# Designing an antibody Fv against a DUF3006 protein

The target was a DUF3006 domain-containing protein from Bacillota, possibly just one domain of it. Its site was a mostly helical surface where leucines and a valine lay among lysines and glutamates.

Target sequence: MGKYGWDSKIGDLLADERCVAVFKEILPAALESPLLKLVKGKPVGVVLDSQKKIPQEKRDALKAALEAIE

Starting Fv: VH: QVQLVQSGAEVKKPGASVKVSCKASGYDFTTYNINWMRQAPGQGLEWMGWIKPSSGQTKYADKFQGRVTFTLDTSISTAYMELSRLRSDDTAVYYCARAAIVTGDLRYWGQGTLVTVSS VL: DVVMTQSPLSLPVTLGQPASISCRSSQSLVDSFGDNYVHWYLQKPGQSPQLLIYKASIRFSGVPDRFSGSGSGTDFTLKISRVEAEDVGVYYCMQSFQLPYTFGQGTKLEIK

Modelled complex:
């Protein structure tokens, strides 16, 4: 369907400016995380769902926005 | 669409300072680091450092530590590089470039600013 | 600091023939996920550098498919399958694995 989803590697998302813009809008703190280099090979869903301090509605919105990118 | 436009050429005497501007457009200025490089005439590229527009955090190459300062004006999406105590071997074209997140490759470059330092 | 050594430094090529440029680093540039933090730029005469290849092998948007990159760890190669007149300029490899970022010396490609 779309190019990206919850199983997309974080590093692949960061290489696409459309994905970066989605993160900037919905979860900008993720772009500033010192952990990005350490997790870039992991699925975004695995990483973000482990971060229970991130509200579910933000995770759901981010997932939907990423899946809308063709 | 992404564009970095730098200020014009400058001629300076040894001991002076120069401040080069880099105006960004076509993206959210606070998202990506701005890197500064220079290239002496007929020579290769040299990385000077970067600034993170979201926080103002800077990193400087050791060679320039103490002489270079990176600053921002986020209201006009502009980064600045100031180099002080200029020497004749600071004569170079100075570039700003926008780096990709994590990978650090320089995807978009300014047009360059020639700074000439002569007695 | 990571030293990036390019060879050759001067590369005369006949139009339509292949070209190959080597970049060697003084230390490994591959991370635990297998990504190489080596990038290739072309600086055409009178212009700013432009990105060709990032992470050793990925073509940047708009770069013709006659450009390809390969290598891992310390040895990296940029190849042009068929050199065109617009390919003239100086080619640089760069590492972003650690600070300070460093460039190779450049390889001047020219048509003979």
């Amino acid at each position: 369907m779309g190019k990206y989803g919850w199983d997309s590697k974080i590093g692949d998302l960061l290489a696409d400016e459309r994905c970066v813009a989605v993160f900037k809008e919905i979860l900008p703190a993720a772009l500033e995380s010192p952990l990005l280099k350490l997790v870039k090979g992991k699925p975004v869903g695995v990483v973000l769902d482990s971060q229970k301090k991130i509200p579910q509605e933000k995770r759901d919105a981010l997932k939907a926005a990423l899946e809308a990118i063709e | 669409q992404v564009q970095l436009v730098q200020s014009g050429a400058e001629v300076k005497k040894p001991g002076a300072s120069v401040k080069v501007s880099c105006k960004a457009s076509g993206y959210d200025f606070t998202t990506y680091n701005i890197n500064w490089m220079r290239q002496a005439p007929g020579q290769g590229l040299e990385w000077m450092g970067w600034i993170k527009p979201s926080s103002g955090q800077t990193k400087y190459a050791d060679k320039f530590q103490g002489r270079v300062t990176f600053t921002l004006d986020t209201s006009i999406s502009t980064a600045y590089m100031e180099l002080s105590r200029l020497r004749s071997d600071d004569t170079a074209v100075y570039y700003c470039a926008r780096a990709a997140i994590v990978t650090g490759d320089l995807r978009y470059w300014g047009q360059g600013t020639l700074v000439t330092v002569s007695s | 600091d990571v030293v990036m050594t390019q060879s050759p430094l001067s590369l005369p090529v006949t139009l339509g023939q292949p070209a190959s440029i080597s970049c060697r680093s003084s230390q490994s540039l591959v991370d635990s996920f297998g990504d190489n933090y080596v990038h290739w730029y072309l600086q055409k005469p009178g212009q700013s550098p432009q990105l060709l290849i990032y992470k050793a092998s990925i073509r940047f948007s708009g770069v013709p498919d006659r450009f390809s990159g390969s290598g891992s760890g310390t040895d990296f190669t940029l190849k042009i399958s068929r050199v065109e007149a617009e390919d003239v300029g100086v080619y640089y490899c760069m590492q972003s694995f650690q600070l300070p970022y460093t460039f190779g010396q450049g390889t001047k490609l020219e048509i003979k």

Numbering runs sequentially along each chain, without an antibody numbering scheme. All structures and outcomes here were computed, and none was checked by experiment.

## The heavy-chain loops and their light-chain neighbours

The first variant carried heavy-chain Arg98Leu, at the base of CDR-H3, where the arginine formed a salt bridge with target Glu17. It scored far below the starting design. The Fv could no longer be placed reliably on the target, probably because leucine had neither the reach nor the charge to pair with the glutamate.

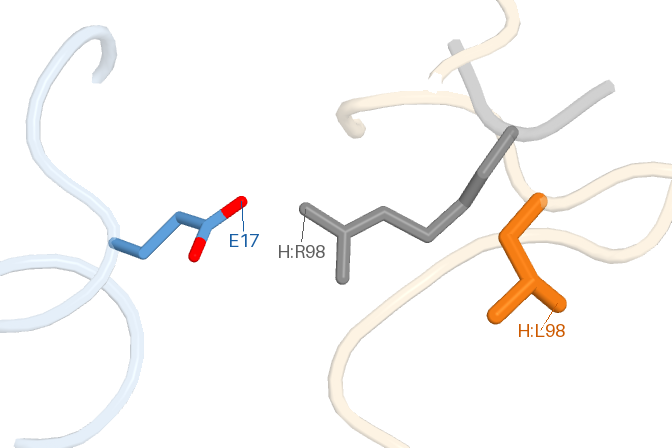
Heavy-chain Arg98Leu beside target Glu17, with the old side chain in gray, the new one in orange and the target in blue. Dashes in these pictures mark polar contacts in a single prediction; the text counts only contacts that most of the models share.

Heavy-chain Thr31Glu changed a CDR-H1 residue that only grazed target Val20, Lys24 and Leu31. The mutation was predicted to weaken binding greatly, and no dependable complex emerged. Glutamate might have paired with the lysine, but a longer side chain may not have fitted there.

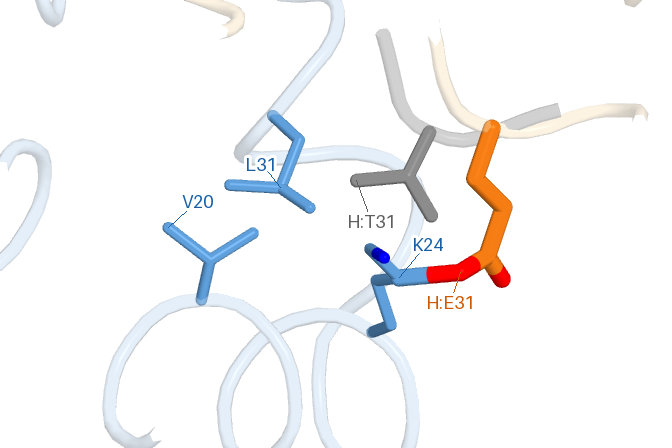
Heavy-chain Thr31Glu with target Val20, Lys24 and Leu31.

Next, heavy-chain Val102Asp in CDR-H3 was combined with light-chain Asp31Gln in CDR-L1. The valine had rested against target Leu14, Leu36 and Lys37, while the aspartate had formed a salt bridge with target Lys40. This pair scored far below the start, leaving the binding mode uncertain. Putting a charge against leucines and removing an ion pair could both have been costly, but their effects were not separated.

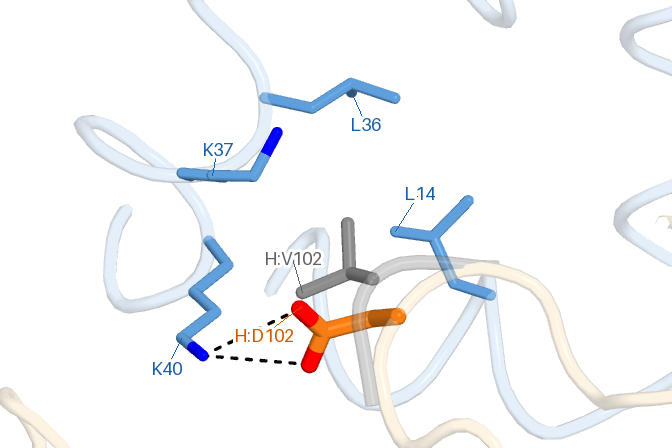
Heavy-chain Val102Asp with target Leu14, Leu36, Lys37 and Lys40.

Heavy-chain Val102Phe offered the same patch an aromatic ring in place of the valine. Predicted binding weakened sharply, with no convincing arrangement of the partners. Hydrophobicity alone was apparently insufficient, and the patch seemed to suit a compact nonpolar residue.

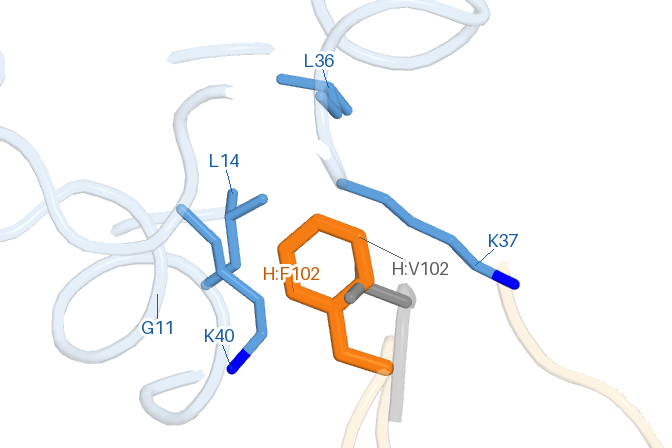
Heavy-chain Val102Phe with target Gly11, Leu14, Leu36, Lys37 and Lys40.

Heavy-chain Tyr32Phe in CDR-H1 came with light-chain Ser96Tyr in CDR-L3. The original tyrosine lay against target Val20, and the serine just brushed target Lys37. The variant scored below the starting design. Heavy-chain Phe32 still met the valine, whereas light-chain Tyr96 found no lasting contact. Heavy-chain Val102 lost its packing against target Leu14 and Lys37, and light-chain Tyr37 also came away from that lysine. The added bulk may have displaced neighbouring loops, though neither mutation was tested alone.

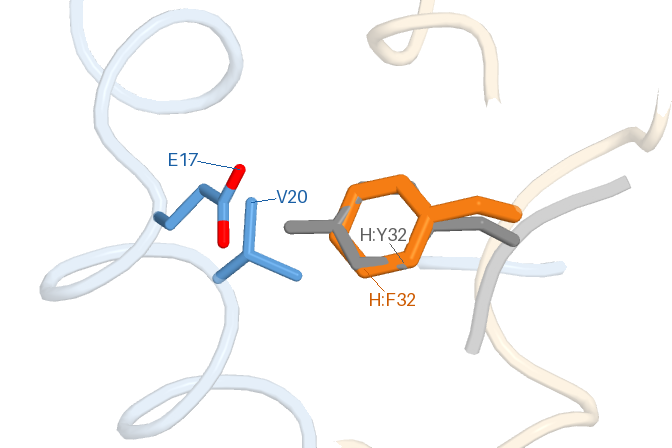
Heavy-chain Tyr32Phe with target Glu17 and Val20.

## CDR-H1 and the surface around target Lys24

Heavy-chain Thr30Trp replaced a threonine that hydrogen-bonded to target Lys24. It scored far below the start and gave no trustworthy placement. Exchanging a small hydroxyl-bearing side chain for an indole probably cost the bond and crowded the loop.

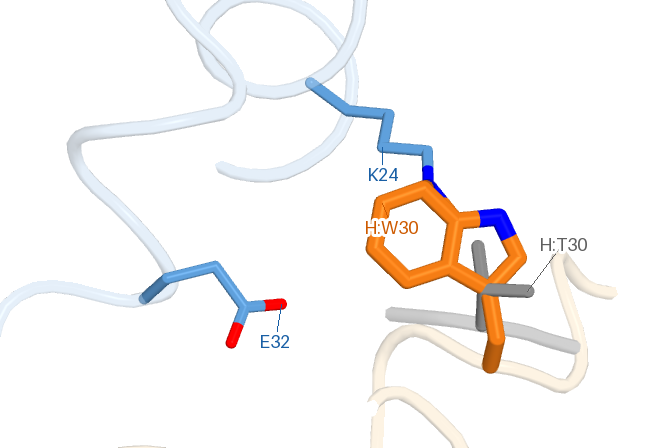
Heavy-chain Thr30Trp with target Lys24 and Glu32.

Heavy-chain Asn33Asp altered a residue with no persistent target contact. It was predicted to strengthen binding, and this variant became the current lead. The aspartate made no steady contact either. Elsewhere, heavy-chain Thr30 gained a backbone hydrogen bond to target Lys24, heavy-chain Lys52 lost its salt bridge to target Glu32, and heavy-chain Val102 stopped packing against target Leu14. These shifts did not clearly explain the gain, although added negative charge may have suited the site's lysines.

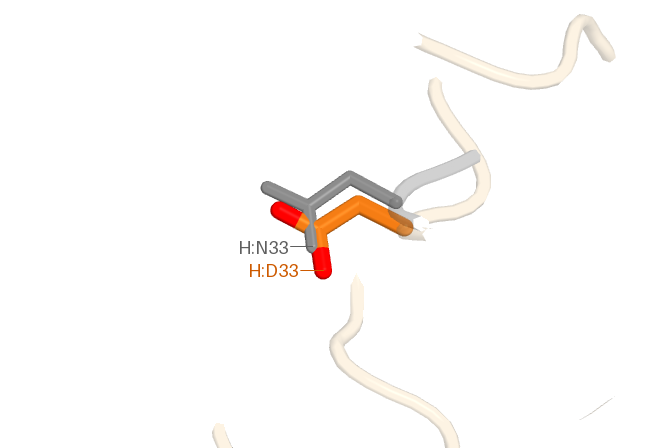
Heavy-chain Asn33Asp, with no target residue near enough to draw.

On this new background, heavy-chain Thr31Met replaced the threonine that lightly touched target Val20, Lys24 and Leu31. The result scored far below the current lead, and its interface could not be modelled reliably. Since methionine is neutral, charge alone seemed unlikely to explain this position's sensitivity.

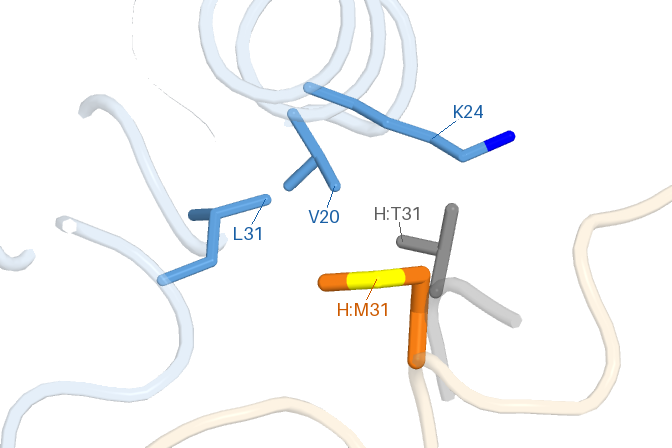
Heavy-chain Thr31Met with target Val20, Lys24 and Leu31.

Heavy-chain Thr30Trp was then tried on the current lead, where the threonine held target Lys24 through both side chain and backbone. Binding was again predicted to weaken greatly. No clear binding mode remained, consistent with tryptophan being too bulky in either background.

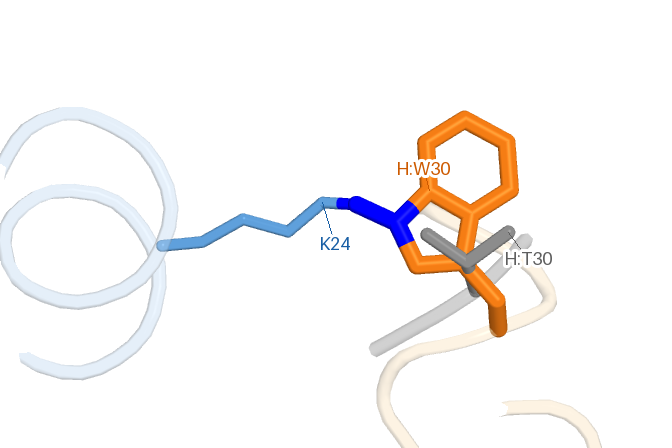
Heavy-chain Thr30Trp beside target Lys24.

Heavy-chain Thr31Glu also returned, at the glancing contact with target Val20, Lys24 and Leu31. It scored far below the current lead, without a credible complex. The benefit of an extra acid in CDR-H1 evidently depended on its position.

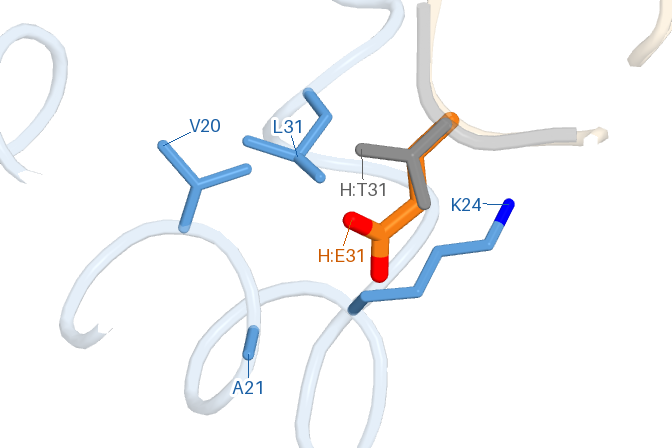
Heavy-chain Thr31Glu laid onto the earlier design's pose, with target Val20, Ala21, Lys24 and Leu31.

## CDR-L1, CDR-H1 and the lysines they faced

Light-chain Asp31Tyr put an aromatic residue where the aspartate had paired with target Lys40. Predicted binding weakened substantially, and the Fv's position became uncertain. Loss of the salt bridge was a likely cause, which would also fit the earlier double mutant with glutamine here.

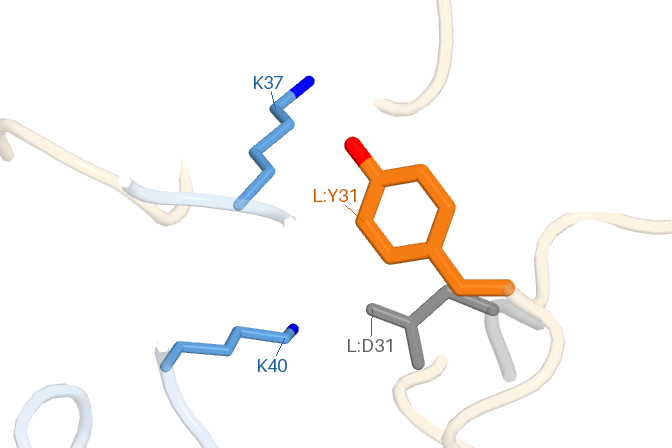
Light-chain Asp31Tyr overlaid on the earlier design's pose, with target Lys37 and Lys40.

Heavy-chain Thr31Leu introduced a branched hydrophobic side chain where threonine skimmed target Val20, Lys24 and Leu31. It scored far below the current lead and yielded no reliable interface. Glutamate, methionine and leucine are all larger than threonine and lack its hydroxyl and beta branch, so either limited room or loop shape could have explained all three.

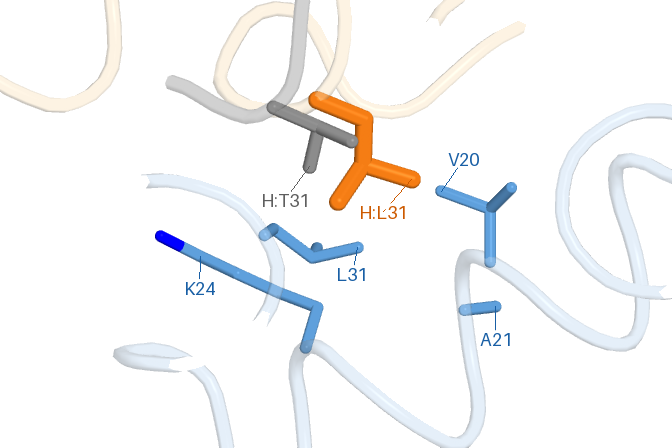
Heavy-chain Thr31Leu with target Val20, Ala21, Lys24 and Leu31.

Light-chain Phe33Asp removed a CDR-L1 ring that lay across target Leu38, Lys40 and Gly41. This variant scored above the current lead and took its place. The new aspartate formed a salt bridge with target Lys40, joining light-chain Asp31 and Asp35. Heavy-chain Tyr108 gained packing against target Glu17, while light-chain Tyr37 lost its hydrogen bond to target Lys40 and heavy-chain Thr30 lost its backbone bond to target Lys24. Charge pairing was probably worth more here than the ring's packing.

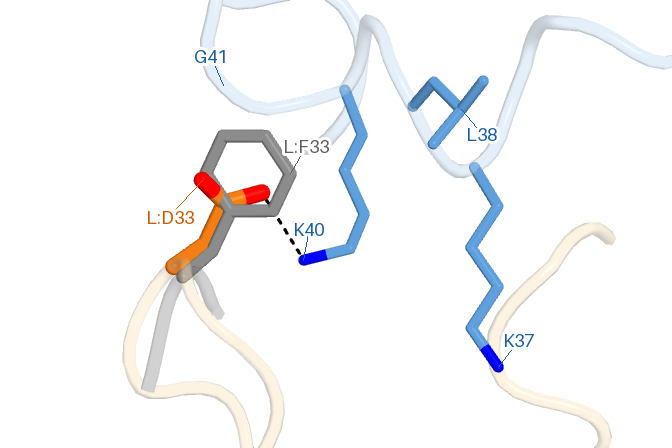
Light-chain Phe33Asp with target Lys37, Leu38, Lys40 and Gly41.

Heavy-chain Thr30Tyr replaced the threonine whose side chain still hydrogen-bonded to target Lys24. It was predicted to weaken binding and was not kept. Tyrosine made only marginal contact with the lysine, which formed a salt bridge with heavy-chain Asp28 instead. As with tryptophan, a large ring seemed unable to reproduce threonine's short polar contact.

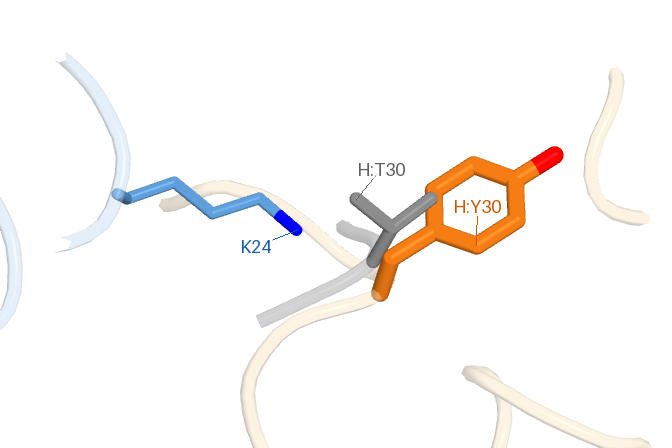
Heavy-chain Thr30Tyr beside target Lys24.

## The middle of CDR-H3

Heavy-chain Gly104Asp and Asp105Glu changed adjacent residues, neither in sustained contact with the target. Together they scored above the current lead and were carried forward. Neither new side chain engaged the target steadily, so contacts did not explain the result. Extra negative charge or altered loop flexibility may have helped, but neither mutation could be credited alone.

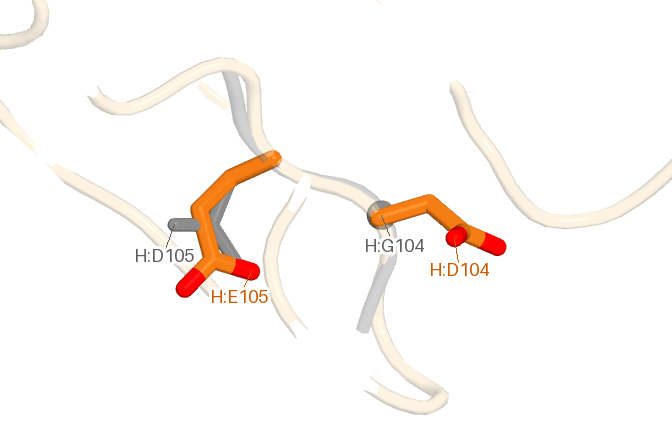
Heavy-chain Gly104Asp and Asp105Glu, with no target residue close enough to show.

## The whole interface

The best design combined heavy-chain Asn33Asp, Gly104Asp and Asp105Glu with light-chain Phe33Asp. It scored far above the start, and its interface was predicted with confidence.

Final Fv: VH: QVQLVQSGAEVKKPGASVKVSCKASGYDFTTYDINWMRQAPGQGLEWMGWIKPSSGQTKYADKFQGRVTFTLDTSISTAYMELSRLRSDDTAVYYCARAAIVTDELRYWGQGTLVTVSS VL: DVVMTQSPLSLPVTLGQPASISCRSSQSLVDSDGDNYVHWYLQKPGQSPQLLIYKASIRFSGVPDRFSGSGSGTDFTLKISRVEAEDVGVYYCMQSFQLPYTFGQGTKLEIK

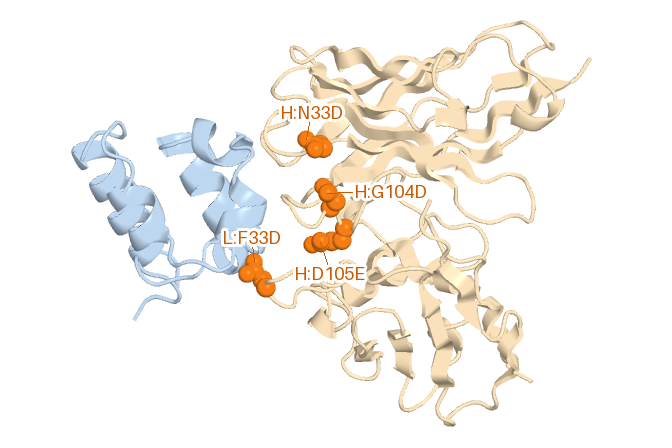
The final complex, with the target in pale blue, the Fv in pale orange and side chains that differ from the start as orange spheres.

The predictions favored an acidic CDR-L1, with light-chain Asp31, Asp33 and Asp35 around target Lys40 and light-chain Tyr37 against target Lys37. Target Glu17 called for the opposite charge, supplied by heavy-chain Arg98 and supported by a hydrogen bond from heavy-chain Tyr108. Further hydrogen bonds linked heavy-chain Ser54 to target Glu32 and heavy-chain Arg107 to the backbone of target Ala15.

Nonpolar packing came from heavy-chain Tyr32, Ile101 and a compact Val102, which together covered target Leu14, Val20 and Leu36. Near target Lys24, the predictions preferred small threonines at heavy-chain positions 30 and 31. They argued against enlarging those threonines, putting a ring or an acid at heavy-chain 102, or removing the charges of heavy-chain Arg98 and light-chain Asp31. Added acids were favored selectively, facing target Lys40 or at certain heavy-chain loop positions outside direct contact.